Designing a helical minibinder against a tail tube protein

The site on this tail tube protein posed a problem of mixed chemistry. Its loops were rich in aspartate and glutamate, which are costly to take out of water without a suitable partner, while aromatic and aliphatic side chains lay among them. A binder had to accommodate both kinds of surface along one extended face.

Target sequence: MGQNAEFARIYGGDSDAIYLAPIGSTKPTTINADPAAAYEDVGWLHSDGVTEAATGSKTEIRGHQGNGVVRTRVEGGGTTIAFIALEDKAQTRELRYHVKTDATAAGVRTETRSPGQRVSPRAAVIDFFDADDETVKERWIIDRLEIVPDGDRVYVNSDIAGFPFIGQIIGDYTVLSTDLENPAVTP

Starting binder: SREEEIAALQYAIRLTKRRLKDIPKNLPSTLAQLSRSGHASYREMAREERARLRRKLRRLQRRLRRAQQ

Co-folded model of the target and the binder:
């Protein structure tokens, strides 16, 4: 695989995205609406992609064609979303660390952090695209995703030190998807 | 439908344009965590991603024009 294959070797589509916002932010209601400005794109994700897992049940994030599949029956937050964010920015630092203050002077950013692990609740919108067709996708709309760090940041000279996260879905959530089995007849 | 295809393509185009615009914005912060060899690798990755997104954008725009005929 070349370098393009590493970026394009995306598990459901190279346009996949995770958007995070404060709890209570206005959510999109349609599959192709731009999320509101409060939903901040996490940006680059590790090539391992986004992993959905359900405690005791099947889930399908990477179904063939990247769409339509899964209204998975989930009881009480038994579904998790795991991903590795690659961008080092305020959003990812606030999810990873308990940042108390953040100031910049003379080109140097100073952060004061409390020790200990934190849980970061966010509203989330997650788009999973078909690898070959950008008109086919799933959109997960999650009112409350409780995000914690999920592993070490590894600082090595040959790779980006990513921010591994896992989030627990709390409460009901909505999945919009392109229905390839029963294409809608538009009135 | 044709209208649904157009809306999906328009969204994909907006996303692609945003991603192109965002690549340079995060580069200095991301570089701070890398060694010198990691800087070269990251810059090459960013350059390749920009090229890939430009090709994708052109393809999506052609597809949109055809859908709008």
């Amino acid at each position: 695989m070349g370098q393009n294959a590493e970026f394009a070797r995306i598990y459901g589509g190279d346009s996949d995205a995770i958007y995070l916002a404060p709890i209570g932010s206005t959510k999109p209601t349609t599959i192709n609406a731009d999320p509101a400005a409060a939903y901040e794109d996490v940006g680059w994700l590790h090539s391992d992609g986004v992993t959905e897992a359900a405690t005791g049940s099947k889930t399908e994030i990477r179904g063939h064609q990247g769409n339509g599949v899964v209204r998975t029956r989930v009881e009480g937050g038994g579904t998790t979303i795991a991903f590795i964010a690659l961008e080092d920015k305020a959003q990812t630092r606030e999810l990873r660390y308990h940042v108390k203050t953040d100031a910049t002077a003379a080109g140097v950013r100073t952060e004061t952090r409390s020790p200990g692990q934190r849980v970061s609740p966010r509203a989330a919108v997650i788009d999973f695209f078909d690898a070959d067709d950008e008109t086919v996708k799933e959109r997960w709309i999650i009112d409350r995703l409780e995000i914690v760090p999920d592993g070490d940041r590894v600082y090595v000279n040959s790779d980006i030190a990513g921010f591994p996260f896992i989030g627990q879905i709390i409460g009901d959530y909505t999945v919009l998807s392109t229905d390839l089995e029963n294409p809608a007849v538009t009135p | 439908s044709r209208e649904e295809e157009i809306a999906a393509l328009q969204y994909a185009i907006r996303l692609t344009k945003r991603r192109l615009k965002d690549i340079p914005k995060n580069l200095p912060s991301t570089l701070a965590q890398l060694s010198r060899s990691g800087h070269a690798s990251y810059r090459e990755m960013a350059r390749e991603e920009r090229a890939r997104l430009r090709r994708k954008l052109r393809r999506l725009q052609r597809r949109l024009r055809r859908a709008q005929q």

The binder had two helices joined by a loop. Helix 1 ran past target Y19, F129 and T135, and helix 2 past target W44, D14 and E134. All structures and binding effects here came from computation, and none was tested by experiment. Each trial was compared with the parent, meaning the best design up to that point. Target residues are marked as such, and all others belong to the binder.

Trial 1 made S35P, in the loop between the helices, and predicted binding was essentially unchanged. Serine had rested against target N157 and hydrogen-bonded to its backbone. Proline, with no hydroxyl to offer, only grazed target N157 and S158. The hydrogen bonds from S29 to the backbone of target D88 and from Q33 to target R153 also disappeared, which suggested that these polar contacts were dispensable or compensated. The starting design remained the parent.

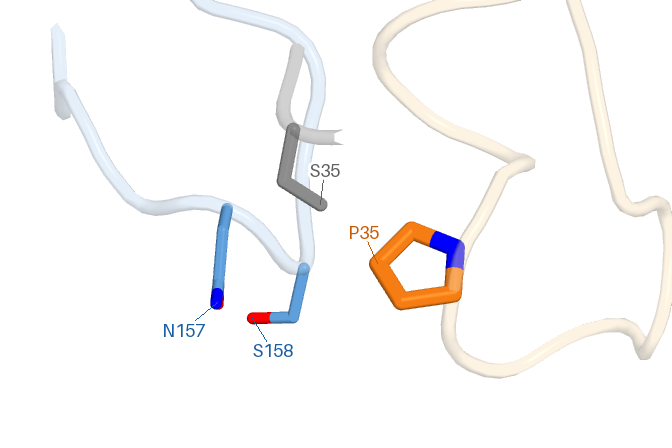
S35P beside target N157 and S158, with the old binder laid onto the new pose, the old side chain in gray, the new one in orange and target residues in blue. Throughout, dashed lines are the polar contacts of just the one model drawn; the text follows the consensus of the predictions, so the two can differ.

Trial 2 combined R18Q in helix 1 with E49I in helix 2, and the variant was expected to be a weaker binder. R18 had hydrogen-bonded to target Y19 and formed a salt bridge with target D41, while E49 had lain against target W44. The variant could not be placed reliably on the target. Glutamine cannot supply the charge for a salt bridge, a plausible cost, but the two mutations could not be separated. Neither was kept.

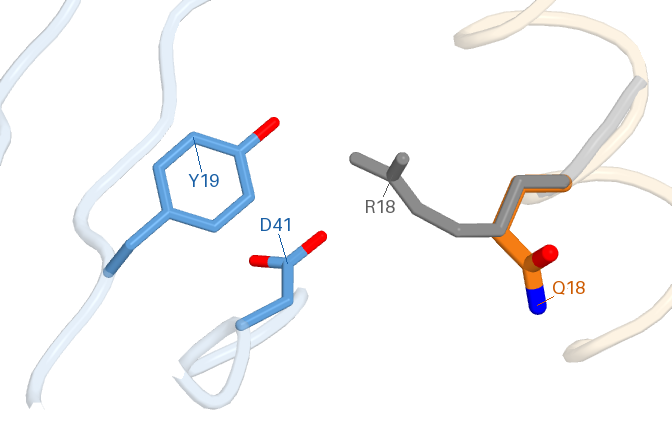
R18Q with target Y19 and D41.

In trial 3, E4F near the start of helix 1 improved predicted binding. Glutamate had made only glancing contact with target N32 and A184, whereas phenylalanine packed against target I31 and T178. Covering this nonpolar surface with an aromatic ring, and removing an acid near an acidic target, probably accounted for the gain. Farther along, T30 acquired a hydrogen bond to the backbone of target L86, and S35 no longer rested on target N157. The F4 design became the parent.

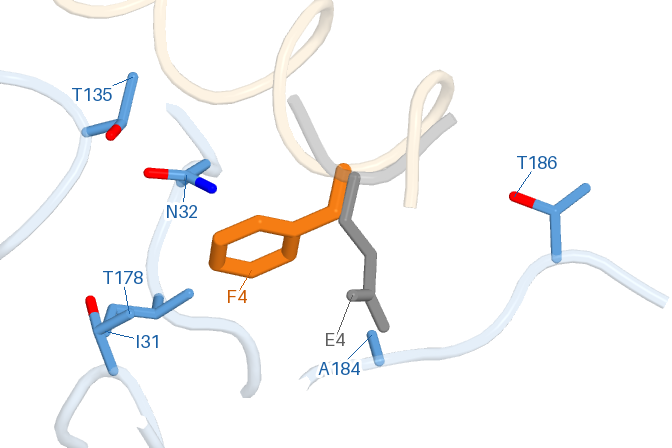
E4F among target I31, N32, T135, T178 and A184.

Trial 4 shortened the neighboring side chain with E5D, which reduced predicted binding. Glutamate had just brushed target T135, and aspartate packed against it. However, Y11 lost its packing on target K137, and L15 its packing on target F129. Aspartate retains the negative charge and is less favorable in a helix, so it may have disturbed the seating of helix 1. The parent kept E5.

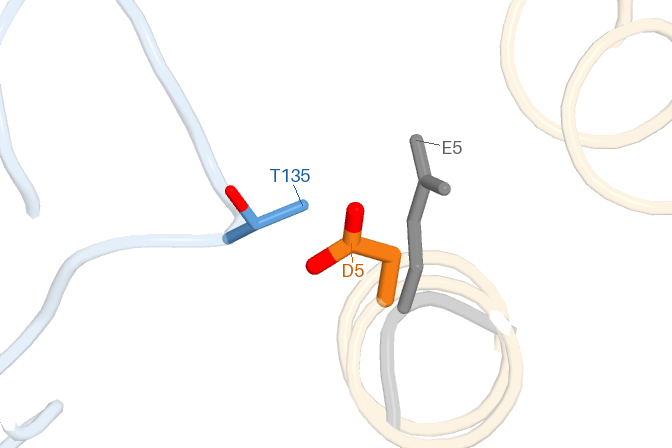
E5D next to target T135.

Trial 5 paired A7G with L15I, both in helix 1, and gave what was expected to be a weaker binder. A7 had scarcely reached target N32, while L15 had packed on target A17 and F129. No dependable model of the complex emerged. Glycine tends to destabilize helices, and isoleucine branches closer to the backbone than leucine, so either could have spoiled the fit. Both were dropped.

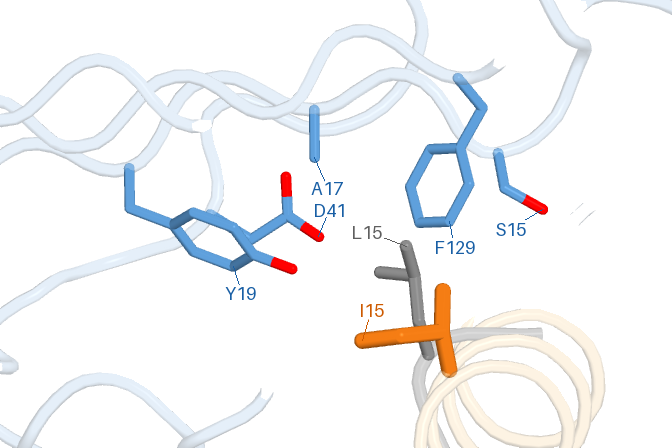
L15I near target A17, Y19 and F129.

With F4W in trial 6, predicted binding was reduced. Tryptophan preserved the contacts with target I31 and T178 and also reached target A184. Elsewhere, Y11 came off target F129, R18 lost its salt bridge with target D41, and T30 lost its hydrogen bond to target L86. The larger ring seemed to gain local contact at the expense of the fit along the rest of the helix, and F4 stayed.

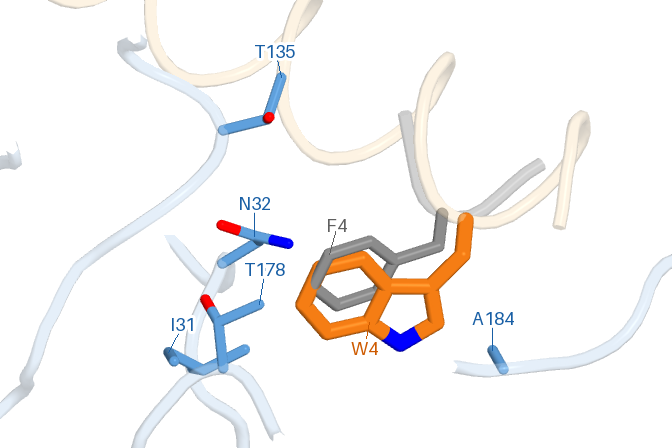
F4W with target I31, T178 and A184.

Trial 7 introduced R19Y in helix 1 and R59Y in helix 2, and predicted binding was greatly reduced. R19 had hydrogen-bonded to the backbone of target D16 and formed a salt bridge with target D41, and R59 had paired with target E134. The variant's position on the target was uncertain. Replacing flexible cations with neutral rings probably suited these acidic loops poorly, although the share of each mutation was unknown. Both arginines were retained.

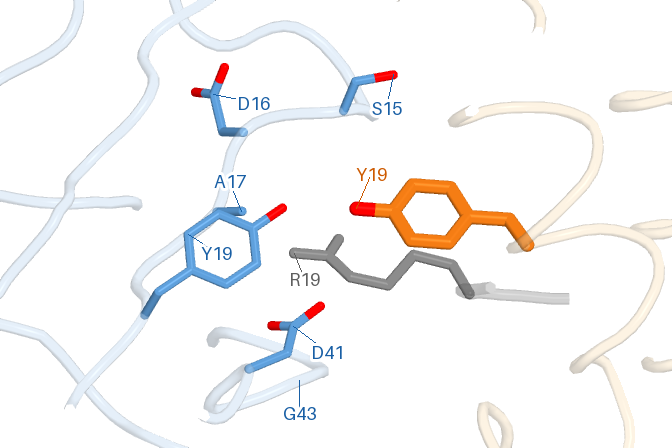
R19Y near target D16, D41 and G43.

Trial 8 reversed a charge late in helix 2 with R63E, and the result was expected to be a weaker binder. Arginine had formed salt bridges with target D133 and E134. Glutamate instead put a negative charge close to target E134, so repulsion in place of attraction was the likely explanation. Contacts from S1 to target A184, Y11 to target K137 and T30 to target L86 were lost as well. The mutation was discarded.

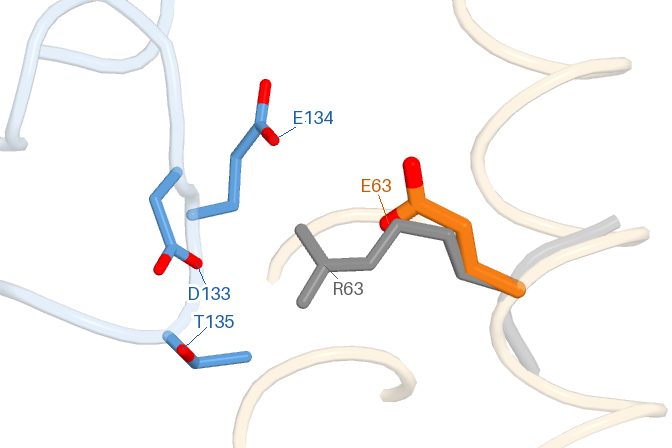
R63E facing target D133 and E134.

Trial 9 made R18Y alone, and predicted binding was sharply reduced. The parent's arginine had engaged both the hydroxyl of target Y19 and the carboxylate of target D41. With tyrosine, no trustworthy binding arrangement was found. Tyrosine can donate a hydrogen bond, but it has neither the charge nor the flexibility of arginine. Together with the R18Q pair, this pointed to a need for a long cation here, and R18 stayed.

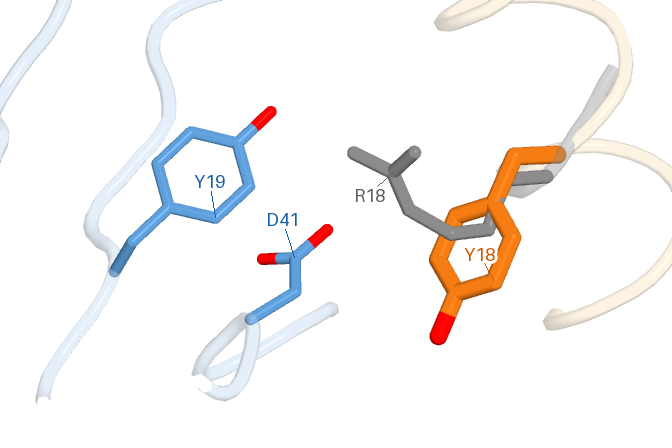
R18Y with target Y19 and D41.

After R52N in trial 10, predicted binding was about the same. This helix 2 arginine had packed on target D14, formed a salt bridge with it and hydrogen-bonded to its backbone. The shorter asparagine made no persistent contact with the target, and K56 also lost its salt bridge with target E134. These interactions apparently added little net benefit, as can happen when charged groups are nearly as well satisfied by water. The parent was left as it was.

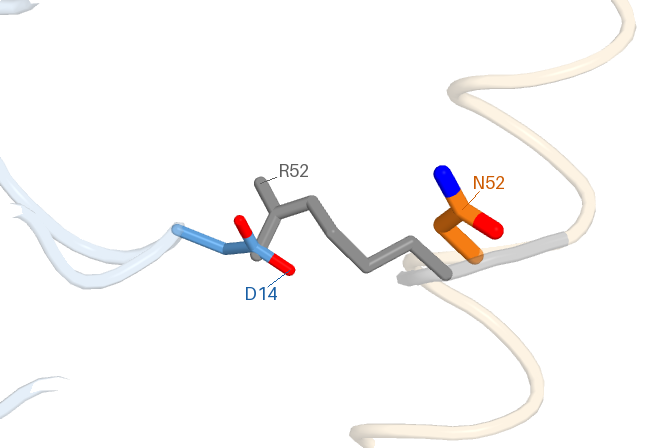
R52N beside target D14.

Trial 11 placed S35I in the connecting loop, giving a variant expected to be a weaker binder. In this parent, serine rested against target V156. Isoleucine might seem a natural partner for valine, but the complex could not be modeled with confidence. Its branched bulk may have restricted the turn between the helices, though no new contacts were available to check this. It was not adopted.

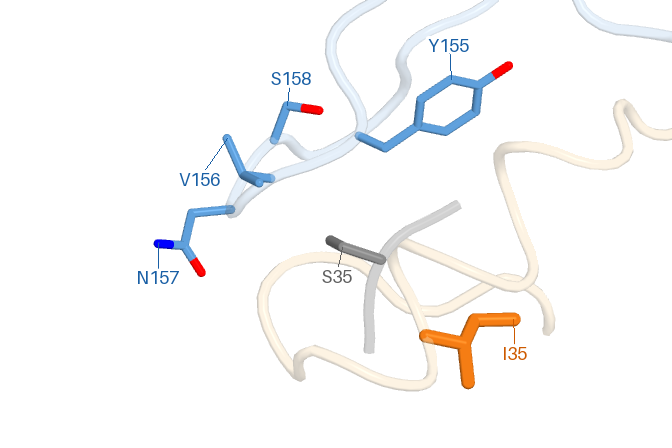
S35I near target V156, N157 and S158, with the variant laid onto the earlier design's pose.

In trial 12, L15K greatly reduced predicted binding. Leucine had covered target A17 and F129 from the middle of helix 1, and the lysine variant had no reliable placement. A charged amino group was probably a poor match for this nonpolar patch, despite the acids around it. The parent kept L15.

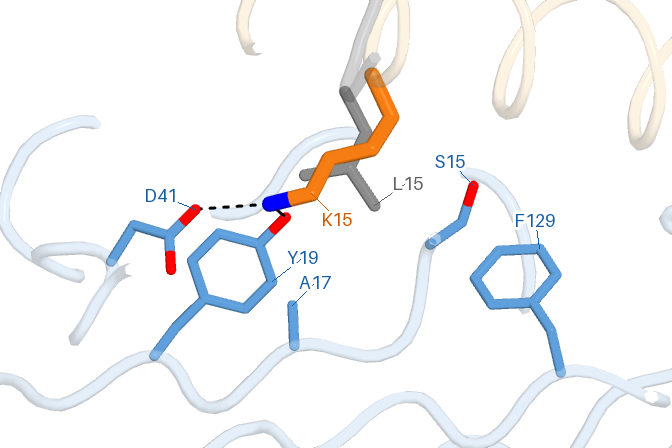
L15K with target A17, F129 and D41.

Trial 13 combined F4Y with R63N, and predicted binding was reduced. Tyrosine no longer packed on target I31. It lay against target T135 and T178, hydrogen-bonding to the backbone of the former and to the latter. Asparagine 63 made no lasting contact where arginine had paired with target D133 and E134. S1 gained packing on target A184, while Y11 lost target K137 and T30 lost target L86. Either the shifted ring or the missing salt bridges could have been responsible, and neither mutation was carried forward.

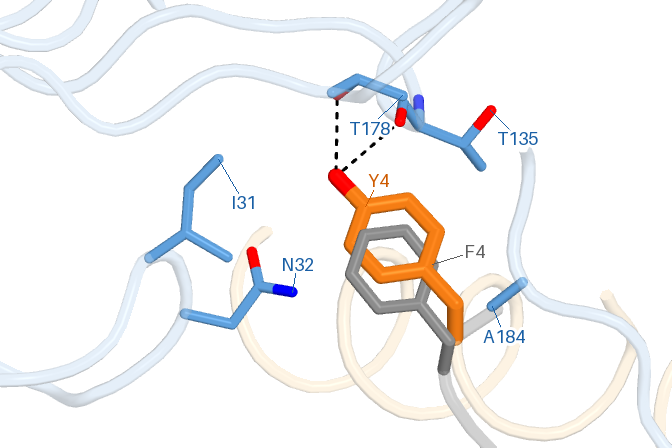
F4Y among target I31, T135 and T178.

The design in trial 14, carrying E5D and K56R, was expected to be a weaker binder. E5 had lightly touched target T135, and K56 in helix 2 had formed salt bridges with target D14 and E134 and a hydrogen bond with target S15. The variant's binding geometry was unresolved. Because E5D had already been unfavorable alone, the result said little about arginine at position 56. Both were set aside.

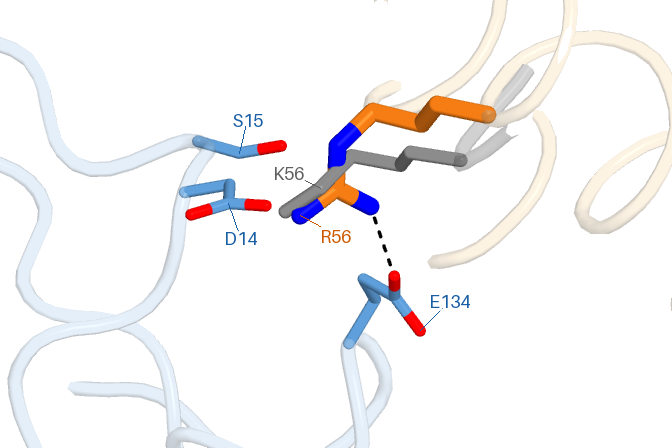
K56R with target D14, S15 and E134.

Trial 15 returned to the loop with S35R, which reduced predicted binding. Arginine gave up serine's contact with target V156 and found no steady partner, and the hydrogen bond from T30 to target L86 was lost. With proline tolerated earlier and both isoleucine and arginine unfavorable, this position appeared to prefer a compact residue. Serine remained.

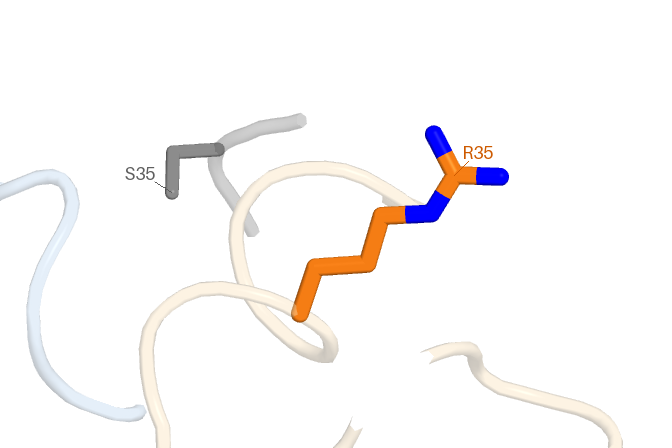
S35R with the old binder laid onto the new pose and no target residue close enough to be drawn.

Trial 16 made K56H, and the variant was expected to be a weaker binder. Lysine had reached target D14, S15 and E134, but the histidine design could not be positioned with any certainty. Histidine is shorter and mostly uncharged at neutral pH, so it was probably unable to serve this cluster of acids. K56 was retained.

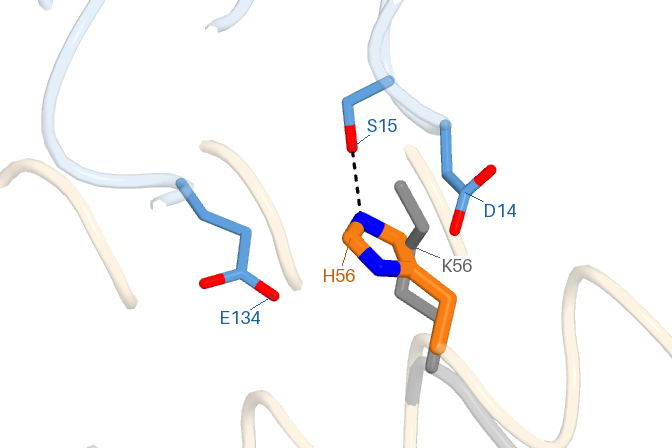
K56H near target D14, S15 and E134.

Trial 17 paired E5R in helix 1 with R50M in helix 2, and predicted binding was greatly improved. Position 5 only skimmed target T135 before and after, and position 50 had no steady target contact as either residue. S1 exchanged its backbone hydrogen bond with target A184 for packing and a backbone-directed hydrogen bond at target N67, and F4 gained contact with target G68. Y11 lost target K137 and T30 lost target L86, so those same losses in earlier trials were unlikely to have been decisive.

The mutated side chains' own contacts did not explain the gain. Removing a negative charge near an acidic target may have helped, as may an effect of methionine on the binder's own fold, but neither mutation was isolated. Both passed into the new parent.

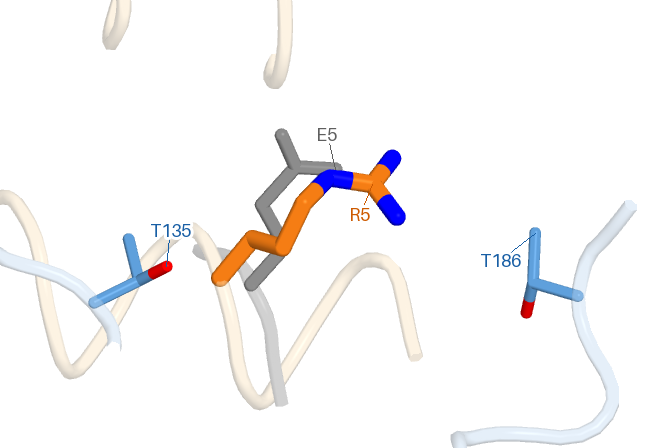
E5R near target T135 and T186.

Trial 18 made R5N and left predicted binding essentially unchanged. Asparagine, like arginine, only brushed target T135. The contacts of S1 with target N67 and of F4 with target G68 disappeared, while Y11 regained target K137. Neither a positive charge at position 5 nor those contacts near the binder's N-terminus seemed necessary for the preceding gain. The parent kept R5.

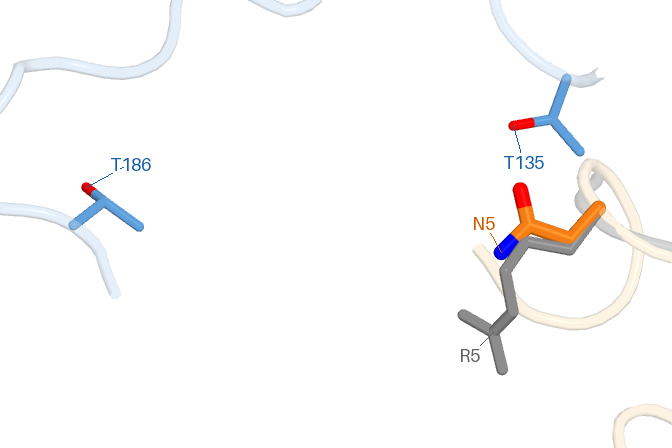
R5N near target T135 and T186.

The best design overall was that of trial 17, carrying E4F, E5R and R50M. It was expected to be a much stronger binder than the starting design, and its interface was modeled with confidence.

Final binder: SREFRIAALQYAIRLTKRRLKDIPKNLPSTLAQLSRSGHASYREMAREEMARLRRKLRRLQRRLRRAQQ

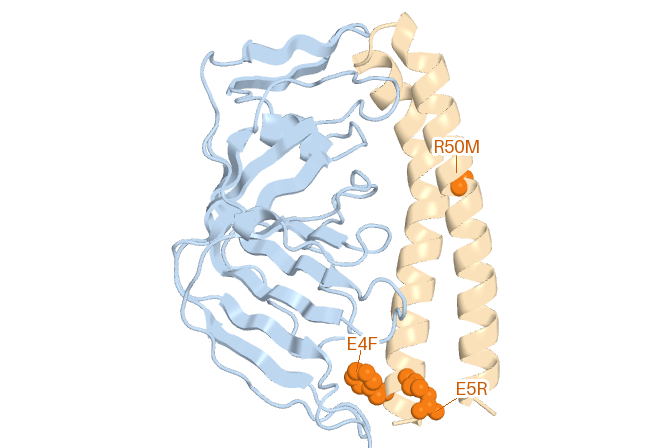
The final complex, with the target in pale blue, the binder in pale orange and side chains that differ from the start as orange spheres.

Taken together, the predictions favored nonpolar side chains of the right size on helix 1. Phenylalanine at position 4 suited target I31 and T178, also covering target Q65, G68 and V70 in the final model, and was preferred to glutamate or tryptophan. Leucine at position 15 suited target A17 and F129. Between them, Y11 hydrogen-bonded to target Y19, D127 and R139, although it was never varied. The packing of I23, Y42, M45, A46 and E49 around target W44 was likewise not probed on its own.

The predictions also favored long cations where they met particular acids: R18 at target D41, K56 at target D14 and E134, and R63 at target D133 and E134. R19 and R59 were supported only as a pair, and R52 was replaceable. Position 5 accepted arginine or asparagine alongside M50, and position 35 accepted serine or proline. The changes to avoid, by these estimates, were a charge at position 15, an aromatic ring at 18, histidine at 56, an acid at 63, aspartate at 5 and bulky side chains at 35.